Side-chain preferences of a minibinder against a DUF1579 domain-containing protein

The target was a DUF1579 domain-containing protein from Actinomycetes, and the sequence used may represent a single domain of it. Its binding site lay mainly across a set of β-strands bearing aliphatic, aromatic and histidine side chains, bordered by loops that included glycine, serine and charged residues.

Target sequence: MTITDLDVLLGSWELTGRTRKSDHDDVTGELTTTWILNGQLLHLIGSMRIGETEIHSLEVIWPDETTSGFAAHVYSGSGAPLDYHWSRDGDTLIHAGLGMTYTGTISPDGATITGIWQPDPDRPDMAEAEYRATMRRVSP

Starting sequence of the 93-residue minibinder: GEEEKEKMRKKFLKQLEKFLKNLEKDLLEYAEKKVQKAKELSEGEKEELRKQYREEIKEVLEEIRKTFEEWIEGMVNSKDGDEKKLFDPEYFF

In silico complex, binder last:
């Protein structure tokens, strides 16, 4: 896996989604992904609304030289950054941290990513945090 | 009213400053590690790379600040009864 395997994330995106018990889309958001430090890091910044809660987040992503994936820090603003990970296998995109994993499918044109945040197998206590999320590119 | 909006704005700006300070520390640390790993570069080339990283980090932090300041103004001027938090430490993206 090379640093360019996550080039699909570049650009600005609109996020829509649905929490586990909702009968309608109750997740909306936006995010923008760019390269920083001369292509050494991916930088993802965005906001999301889940129900009545608004969340603002920033993530920095870099190649993990000890695996075939990518390490990441999510900054929530109150303390130390949170450890996350990314990986990609063909059209499957994985984003994981805090006992949850997003498994997404990248459309053939790279403009849509459709998936779901689910609890890790050893974290059934995270079941209520499950939600579907679809990201649609709005600019390159 | 306006007094409550200003109190809220000051609270969020203080949180933003703590966030930016922590992010800057991490980015500078990461940049130095990359400079140290570039063993093929001369000391002069390493110093030039440090300068480039420091300049880009400054620009990135300023762009992030502007984005969050816009979000803060939107939250401050919202009249909804929603809980208003700039950061949620247990949520992920």
């Amino acid at each position: 896996m090379t640093i360019t395997d996550l080039d699909v994330l570049l650009g600005s995106w609109e996020l829509t989604g649905r929490t586990r018990k909702s009968d309608h889309d109750d997740v909306t958001g936006e995010l923008t992904t760019t390269w920083i430090l001369n292509g050494q890091l991916l930088h993802l910044i965005g906001s999301m609304r889940i129900g009545e809660t608004e969340i603002h987040s920033l993530e920095v992503i870099w190649p993990d030289e000890t695996t075939s994936g990518f390490a990441a820090h999510v900054y929530s603003g109150s303390g130390a950054p949170l450890d996350y990970h990314w990986s990609r296998d063909g059209d499957t995109l994985i984003h994981a941290g805090l006992g949850m994993t997003y498994t997404g499918t990248i459309s053939p044109d790279g403009a849509t990513i459709t998936g779901i945040w689910q609890p890790d197998p050893d974290r059934p206590d995270m079941a209520e945090a499950e939600y579907r999320a679809t990201m649609r590119r709005v600019s390159p | 009213g306006e007094e409550e909006k200003e109190k809220m704005r000051k609270k969020f700006l203080k949180q933003l400053e703590k966030f930016l300070k922590n992010l800057e520390k991490d980015l500078l640390e990461y940049a130095e590690k990359k400079v140290q790993k570039a063993k093929e570069l001369s000391e002069g080339e390493k110093e030039e790379l440090r300068k480039q990283y420091r300049e880009e980090i400054k620009e990135v932090l300023e762009e992030i600040r502007k984005t969050f300041e816009e979000w803060i103004e939107g939250m401050v001027n919202s009249k909804d009864g929603d809980e208003k938090k700039l950061f949620d430490p247990e949520y992920f993206f």

All structures and outcomes were computed rather than measured, with each mutation's effect inferred from the predicted interface. In the starting design, two binder helices lay against the site, and a tail ending in aromatic residues extended along the target's strands. Each variant was made from the best design so far and compared with it.

The predicted binding of the p.Phe92Leu variant paralleled that of the starting design. In the binder's terminal loop, Phe92 had rested against target Tyr84, Met100 and Trp117. The smaller leucine kept only the Tyr84 contact, but its backbone formed a hydrogen bond to target Tyr131. An aromatic ring therefore seemed dispensable here, although phenylalanine was retained.

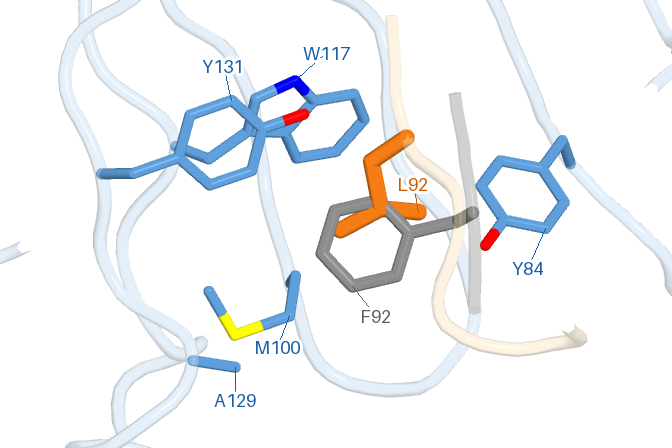
The p.Phe92Leu site, with the old side chain in gray, the new one in orange, and target residues including Tyr84, Met100, Trp117 and Tyr131 in blue. These views use one predicted model apiece and draw its polar contacts as dashes; only those that persist from model to model count as bonds in the text.

The p.Phe87Pro mutation was expected to lower affinity and was not kept. In the binder's tail, Phe87 had lain against target loop residues Ser76 and Gly77, whereas proline met target Glu54 and Ile55. Neighbouring binder Leu86 also lost its backbone hydrogen bond to target His56. Removing the aromatic face while constraining the backbone probably left the tail less well seated.

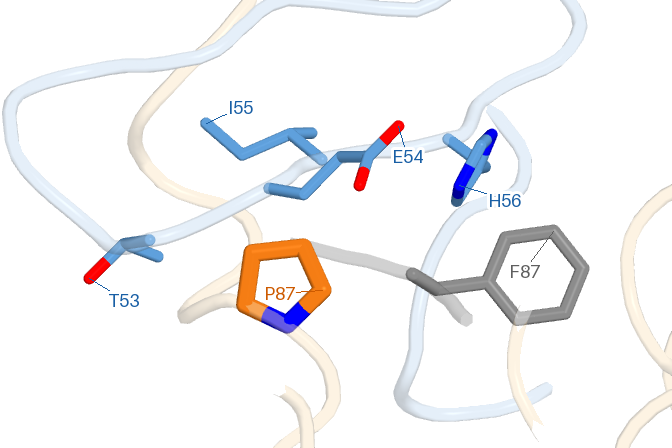
The p.Phe87Pro site near target Thr53, Glu54, Ile55 and His56, with the old binder laid onto the new pose.

Applied to the second helix, p.Arg65Lys yielded a binder predicted to be equivalent to the best design so far, and arginine stayed. Neither positively charged side chain touched the target consistently. Contacts shifted elsewhere to no net effect, with binder Glu83 gaining a backbone hydrogen bond to target Glu52 and binder Leu86 losing its bond to target His56.

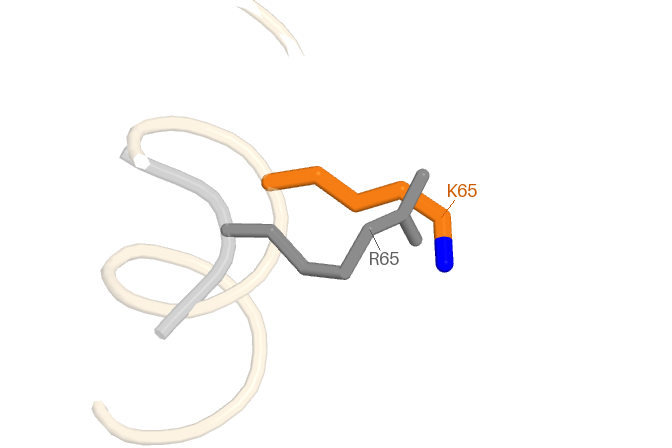
The p.Arg65Lys site, with no target residue close enough to be drawn.

For p.Leu27Lys, predicted binding was sharply down, and the mutation was discarded. Leu27, in the binder's first helix, had only grazed target Ile36 and Leu41. The variant could not be placed reliably on the target, so its contacts offered no explanation. A charge may have been costly beside this hydrophobic patch, or may have disturbed the packing of the binder's own helices.

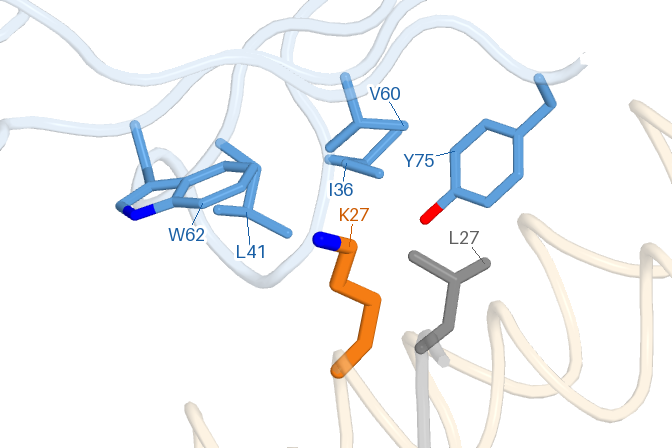
The p.Leu27Lys site with target Ile36, Leu41, Val60, Trp62 and Tyr75.

With p.Asp82Lys, modelled binding got better, and the mutation was carried forward. Binder loop residue Asp82 had formed a salt bridge with target Arg49 but also sat near the negative charge of target Glu52. Lysine gave up the bridge and lay against Glu52, suggesting that a positive charge suited this spot better. Binder Tyr30 also gained a hydrogen bond to target Gln40, among other shifts, so the benefit may not have been purely local.

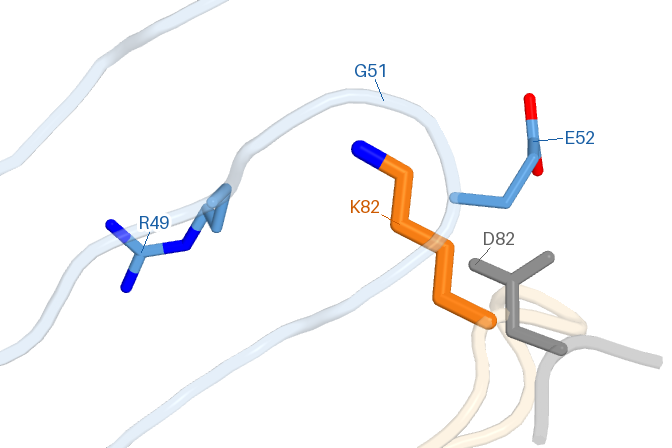
The p.Asp82Lys site with target Arg49, Gly51 and Glu52.

The p.Lys18His variant outperformed the best design so far in predicted binding and replaced it. In the binder's first helix, Lys18 had touched only target Gly77. Histidine spread along target Gly77, Ser78 and Gly79 and formed a hydrogen bond to the Gly79 backbone. Glycine leaves a loop's backbone accessible, which plausibly favoured a compact ring able both to pack and to hydrogen-bond.

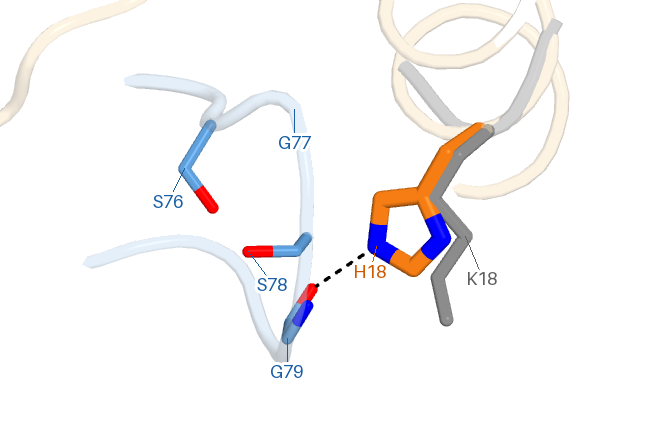
The p.Lys18His site with target Ser76, Gly77, Ser78 and Gly79.

At the next position in that helix, p.Phe19Val was expected to raise affinity and was adopted. Phenylalanine had contacted target Leu58 and Tyr75, while valine reached only Tyr75. Binder Leu86 gained packing against target His56, but other contacts disappeared. The contacts did not readily explain the improvement, though a smaller side chain may have let the helix settle more comfortably.

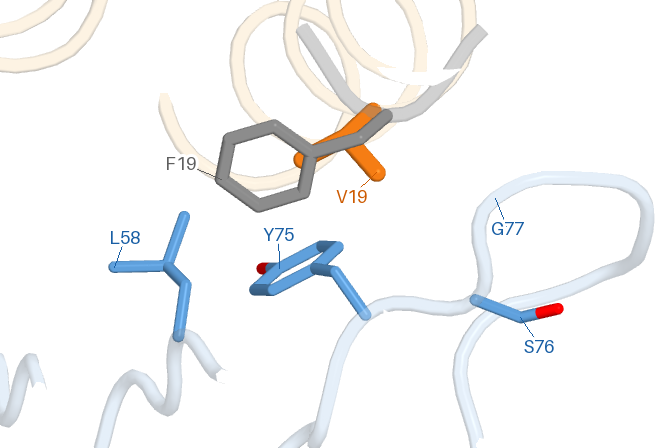
The p.Phe19Val site with target Leu58, Tyr75, Ser76 and Gly77.

Introducing p.Phe92Ile gave a binder computed to be equivalent to the best design so far, and it was not kept. Binder Phe92 had by now shifted to target Gly46 and Met48. Isoleucine instead met target Val74, Tyr84 and Trp117, with a backbone hydrogen bond to target Tyr131. The end of the tail appeared to have alternative, comparably favourable resting places.

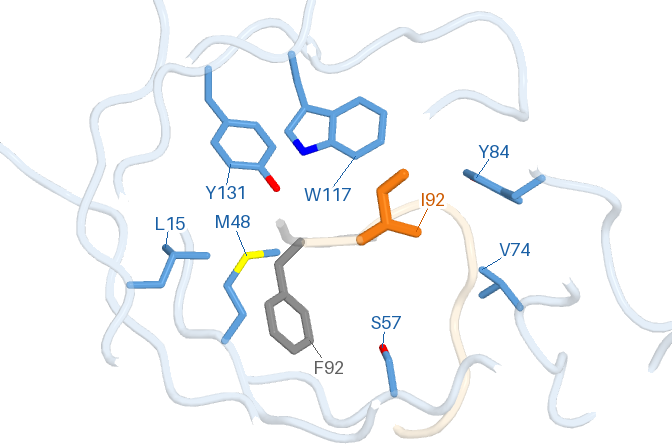
The p.Phe92Ile site with target residues including Met48, Val74, Tyr84, Trp117 and Tyr131.

For p.Lys34Gln, predicted binding was flat, and lysine remained. At this position in the binder's first helix, both side chains only brushed target Gln40. The positive charge apparently contributed little at so marginal a contact.

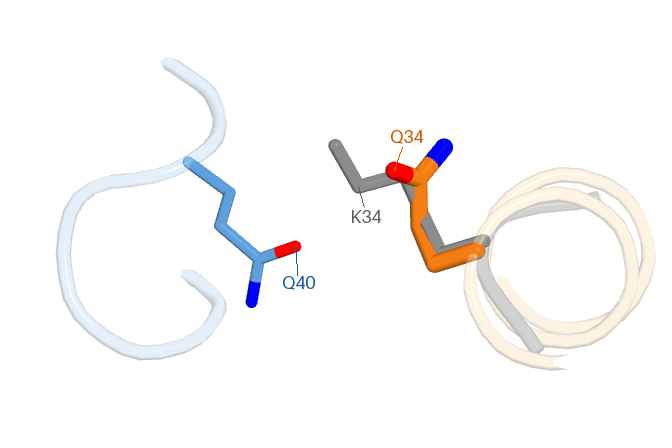
The p.Lys34Gln site with target Gln40.

In the case of p.Ile64Thr, modelled binding improved, and the variant became the best design so far. Ile64, in the binder's second helix, had packed against target His43 and Leu58. Threonine exchanged these contacts for a hydrogen bond to His43, while binder Leu27, Tyr53 and Ile57 gained contact with target Leu37. Threonine is branched like isoleucine but smaller and hydroxyl-bearing, so it may have both satisfied the histidine and allowed closer seating of the helices.

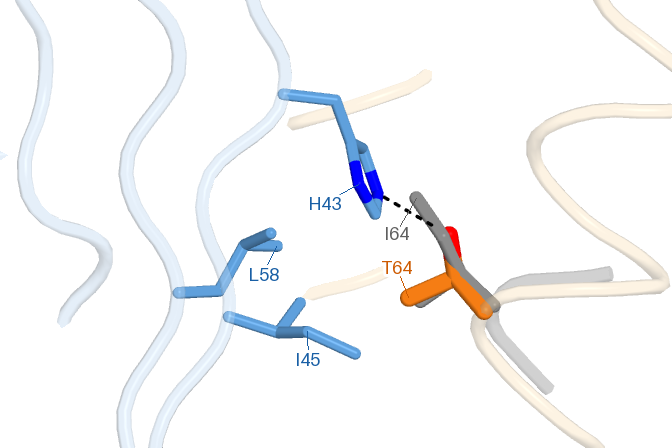
The p.Ile64Thr site with target His43, Ile45 and Leu58.

The p.Asp26Met variant matched the best design so far in predicted binding and was set aside. From the binder's first helix, Asp26 had hydrogen-bonded to target His73 and Tyr75. Methionine turned to the hydrophobic target residues Leu41, Val60 and Trp62, and binder His18 lost its hold on target Gly77 and Gly79. New nonpolar packing seemed roughly to offset the lost polar interactions.

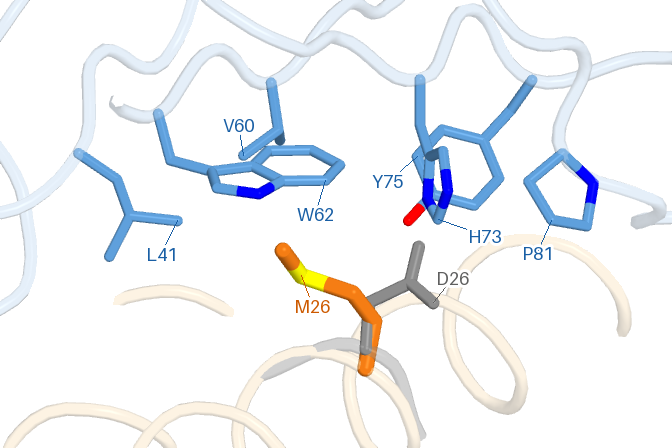
The p.Asp26Met site with target Leu41, Val60, Trp62, His73, Tyr75 and Pro81.

The p.Phe92Met mutation was expected to leave affinity intact and was not adopted. In the best design so far, binder Phe92 lay against target Met100, Trp117 and Tyr131. The flexible methionine touched target Glu59, Val74, Tyr84, His95 and Trp117, keeping a backbone hydrogen bond to Tyr131 and adding one to Trp117. A wider spread of contacts thus brought no predicted advantage.

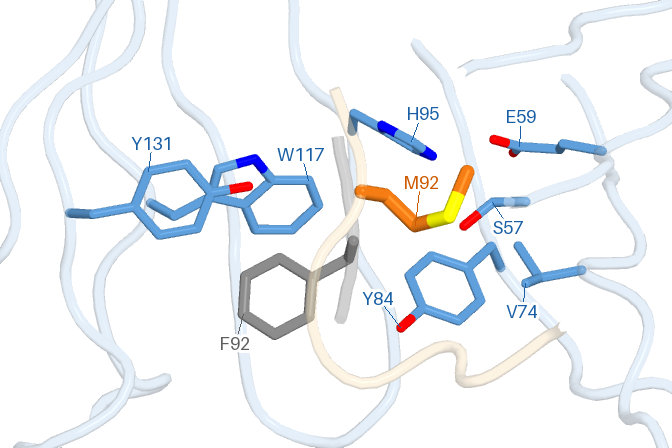
The p.Phe92Met site with target residues including Glu59, Val74, Tyr84, His95 and Trp117.

Placed in the second helix, p.Glu56Thr yielded a binder modelled as equivalent to the best design so far, and glutamate stayed. Both side chains rested against target Leu37, a contact that apparently required neither the length nor the charge of glutamate.

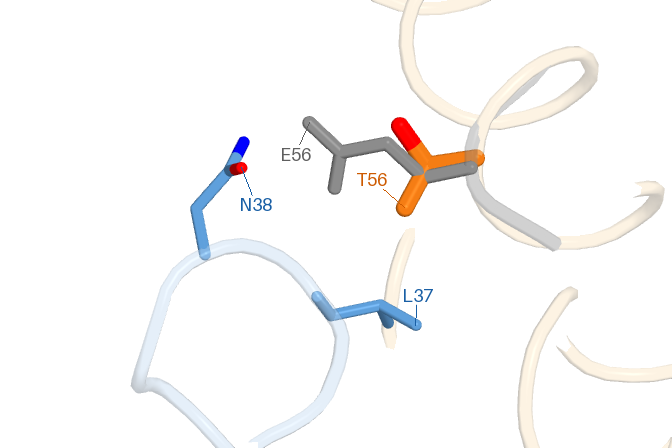
The p.Glu56Thr site with target Leu37 and Asn38.

For p.Glu56Leu, the prediction was that binding stayed level, and the mutation was not kept. Leucine preserved the contact with target Leu37 and added target Asn38, but binder Leu27 and Ile57 lost touch with Leu37. Acidic, small polar and hydrophobic side chains all seemed acceptable beside this target loop.

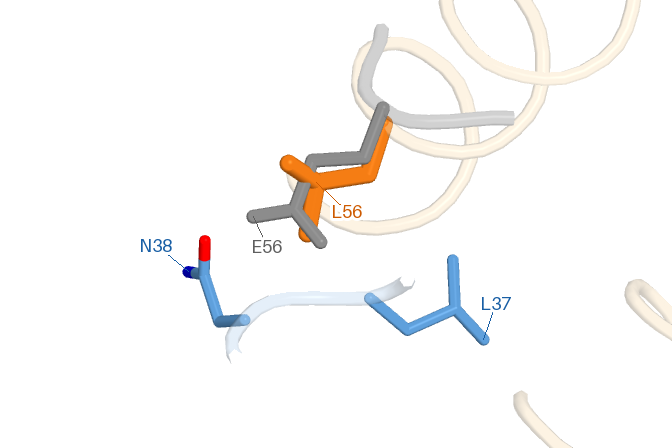
The p.Glu56Leu site with target Leu37 and Asn38.

With p.Tyr91Phe, computed binding stayed where it was, and tyrosine was retained. In the binder's terminal loop, either ring lay against target Met48, Ile50, Thr53 and Ile55. This largely nonpolar patch appeared to make little use of the tyrosine hydroxyl.

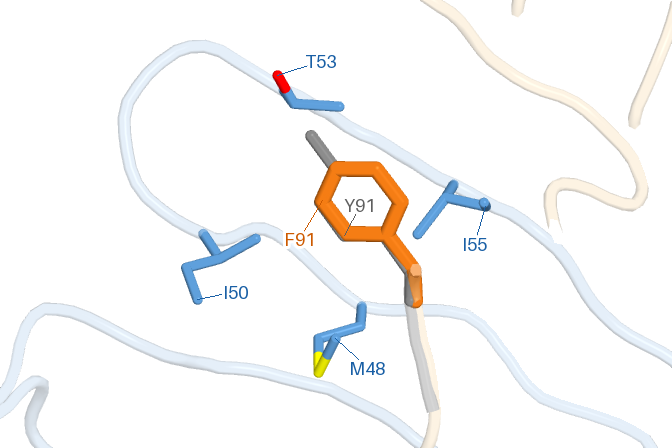
The p.Tyr91Phe site with target Met48, Ile50, Thr53 and Ile55.

The predicted binding of the p.Gln15Met variant paralleled that of the best design so far, which was left unchanged. From the binder's first helix, glutamine and methionine each touched target Gly77, with small gains and losses elsewhere. The two side chains have similar reach, and their difference in polarity seemed unimportant here.

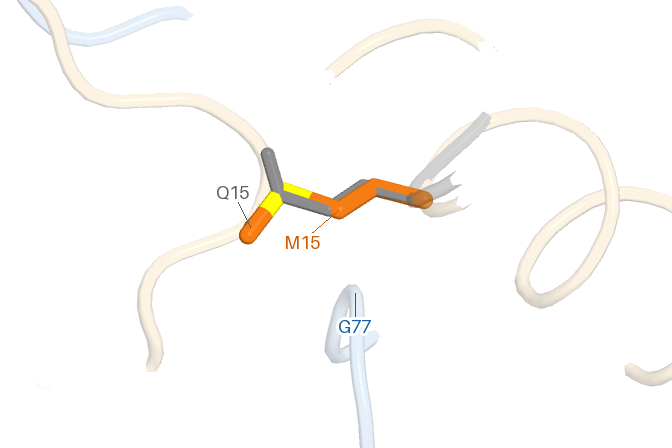
The p.Gln15Met site with target Gly77.

The p.Phe68Tyr mutation was expected to preserve affinity and was not carried forward. Phe68, in the binder's second helix, had covered target Ile45, His56, Ser57 and Leu58. Tyrosine kept the Ile45 and Leu58 contacts and hydrogen-bonded to the Ser57 backbone, while binder Thr67 lost contact with Ile45. The new bond may only have compensated for reduced packing and the cost of removing a hydroxyl from water.

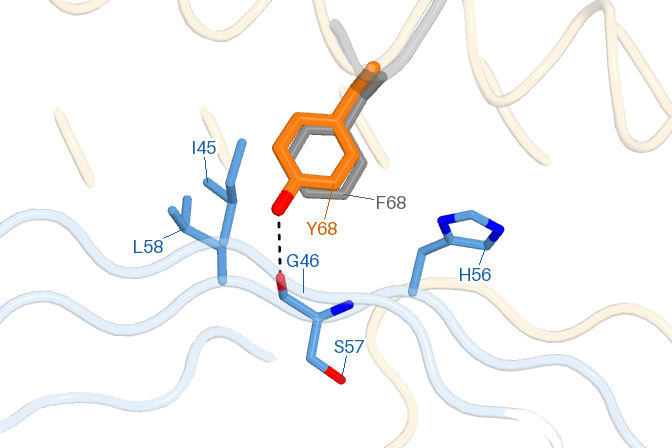
The p.Phe68Tyr site with target Ile45, Gly46, His56, Ser57 and Leu58.

The best design overall was p.Lys18His/p.Phe19Val/p.Ile64Thr/p.Asp82Lys. Its predicted binding ranked far above that of the starting design, and its interface was modelled with confidence.

Final sequence: GEEEKEKMRKKFLKQLEHVLKNLEKDLLEYAEKKVQKAKELSEGEKEELRKQYREEIKEVLEETRKTFEEWIEGMVNSKDGKEKKLFDPEYFF

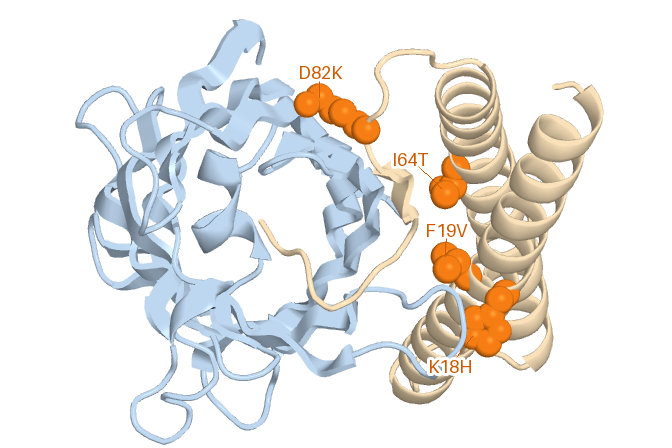
The whole final complex, with the target in pale blue, the binder in pale orange and the side chains that differ from the start as orange spheres.

Taken together, the predictions favoured a broad hydrophobic interface with polar groups at particular points. On the binder's first helix, they preferred histidine to lysine at position 18, against the target's glycine-rich loop, and valine to phenylalanine at position 19. Binder Val19, Asn22, Leu23 and Asp26 gathered around target Tyr75, while binder Leu27 and Tyr30 met target Leu37. On the second helix, the predictions favoured a small hydrogen-bonding residue at position 64, opposite target His43. Nearby, the rings of binder Phe68 and Trp71 covered target Ile45 and His56, although the need for aromatic residues there was not tested.

In the tail, binder residues 83, 85 and 87 paired through their backbones with target Glu52, Glu54 and His56, and the predictions favoured a positive charge at binder position 82, which formed a salt bridge with Glu52 in the final model. Either aromatic ring tried served at binder position 91, as did every sizeable hydrophobic residue tried at 92, while binder positions 15, 26, 34, 56 and 65 tolerated their replacements. The changes to avoid, according to the predictions, were proline in place of binder Phe87 and, above all, lysine in place of the hydrophobic binder Leu27.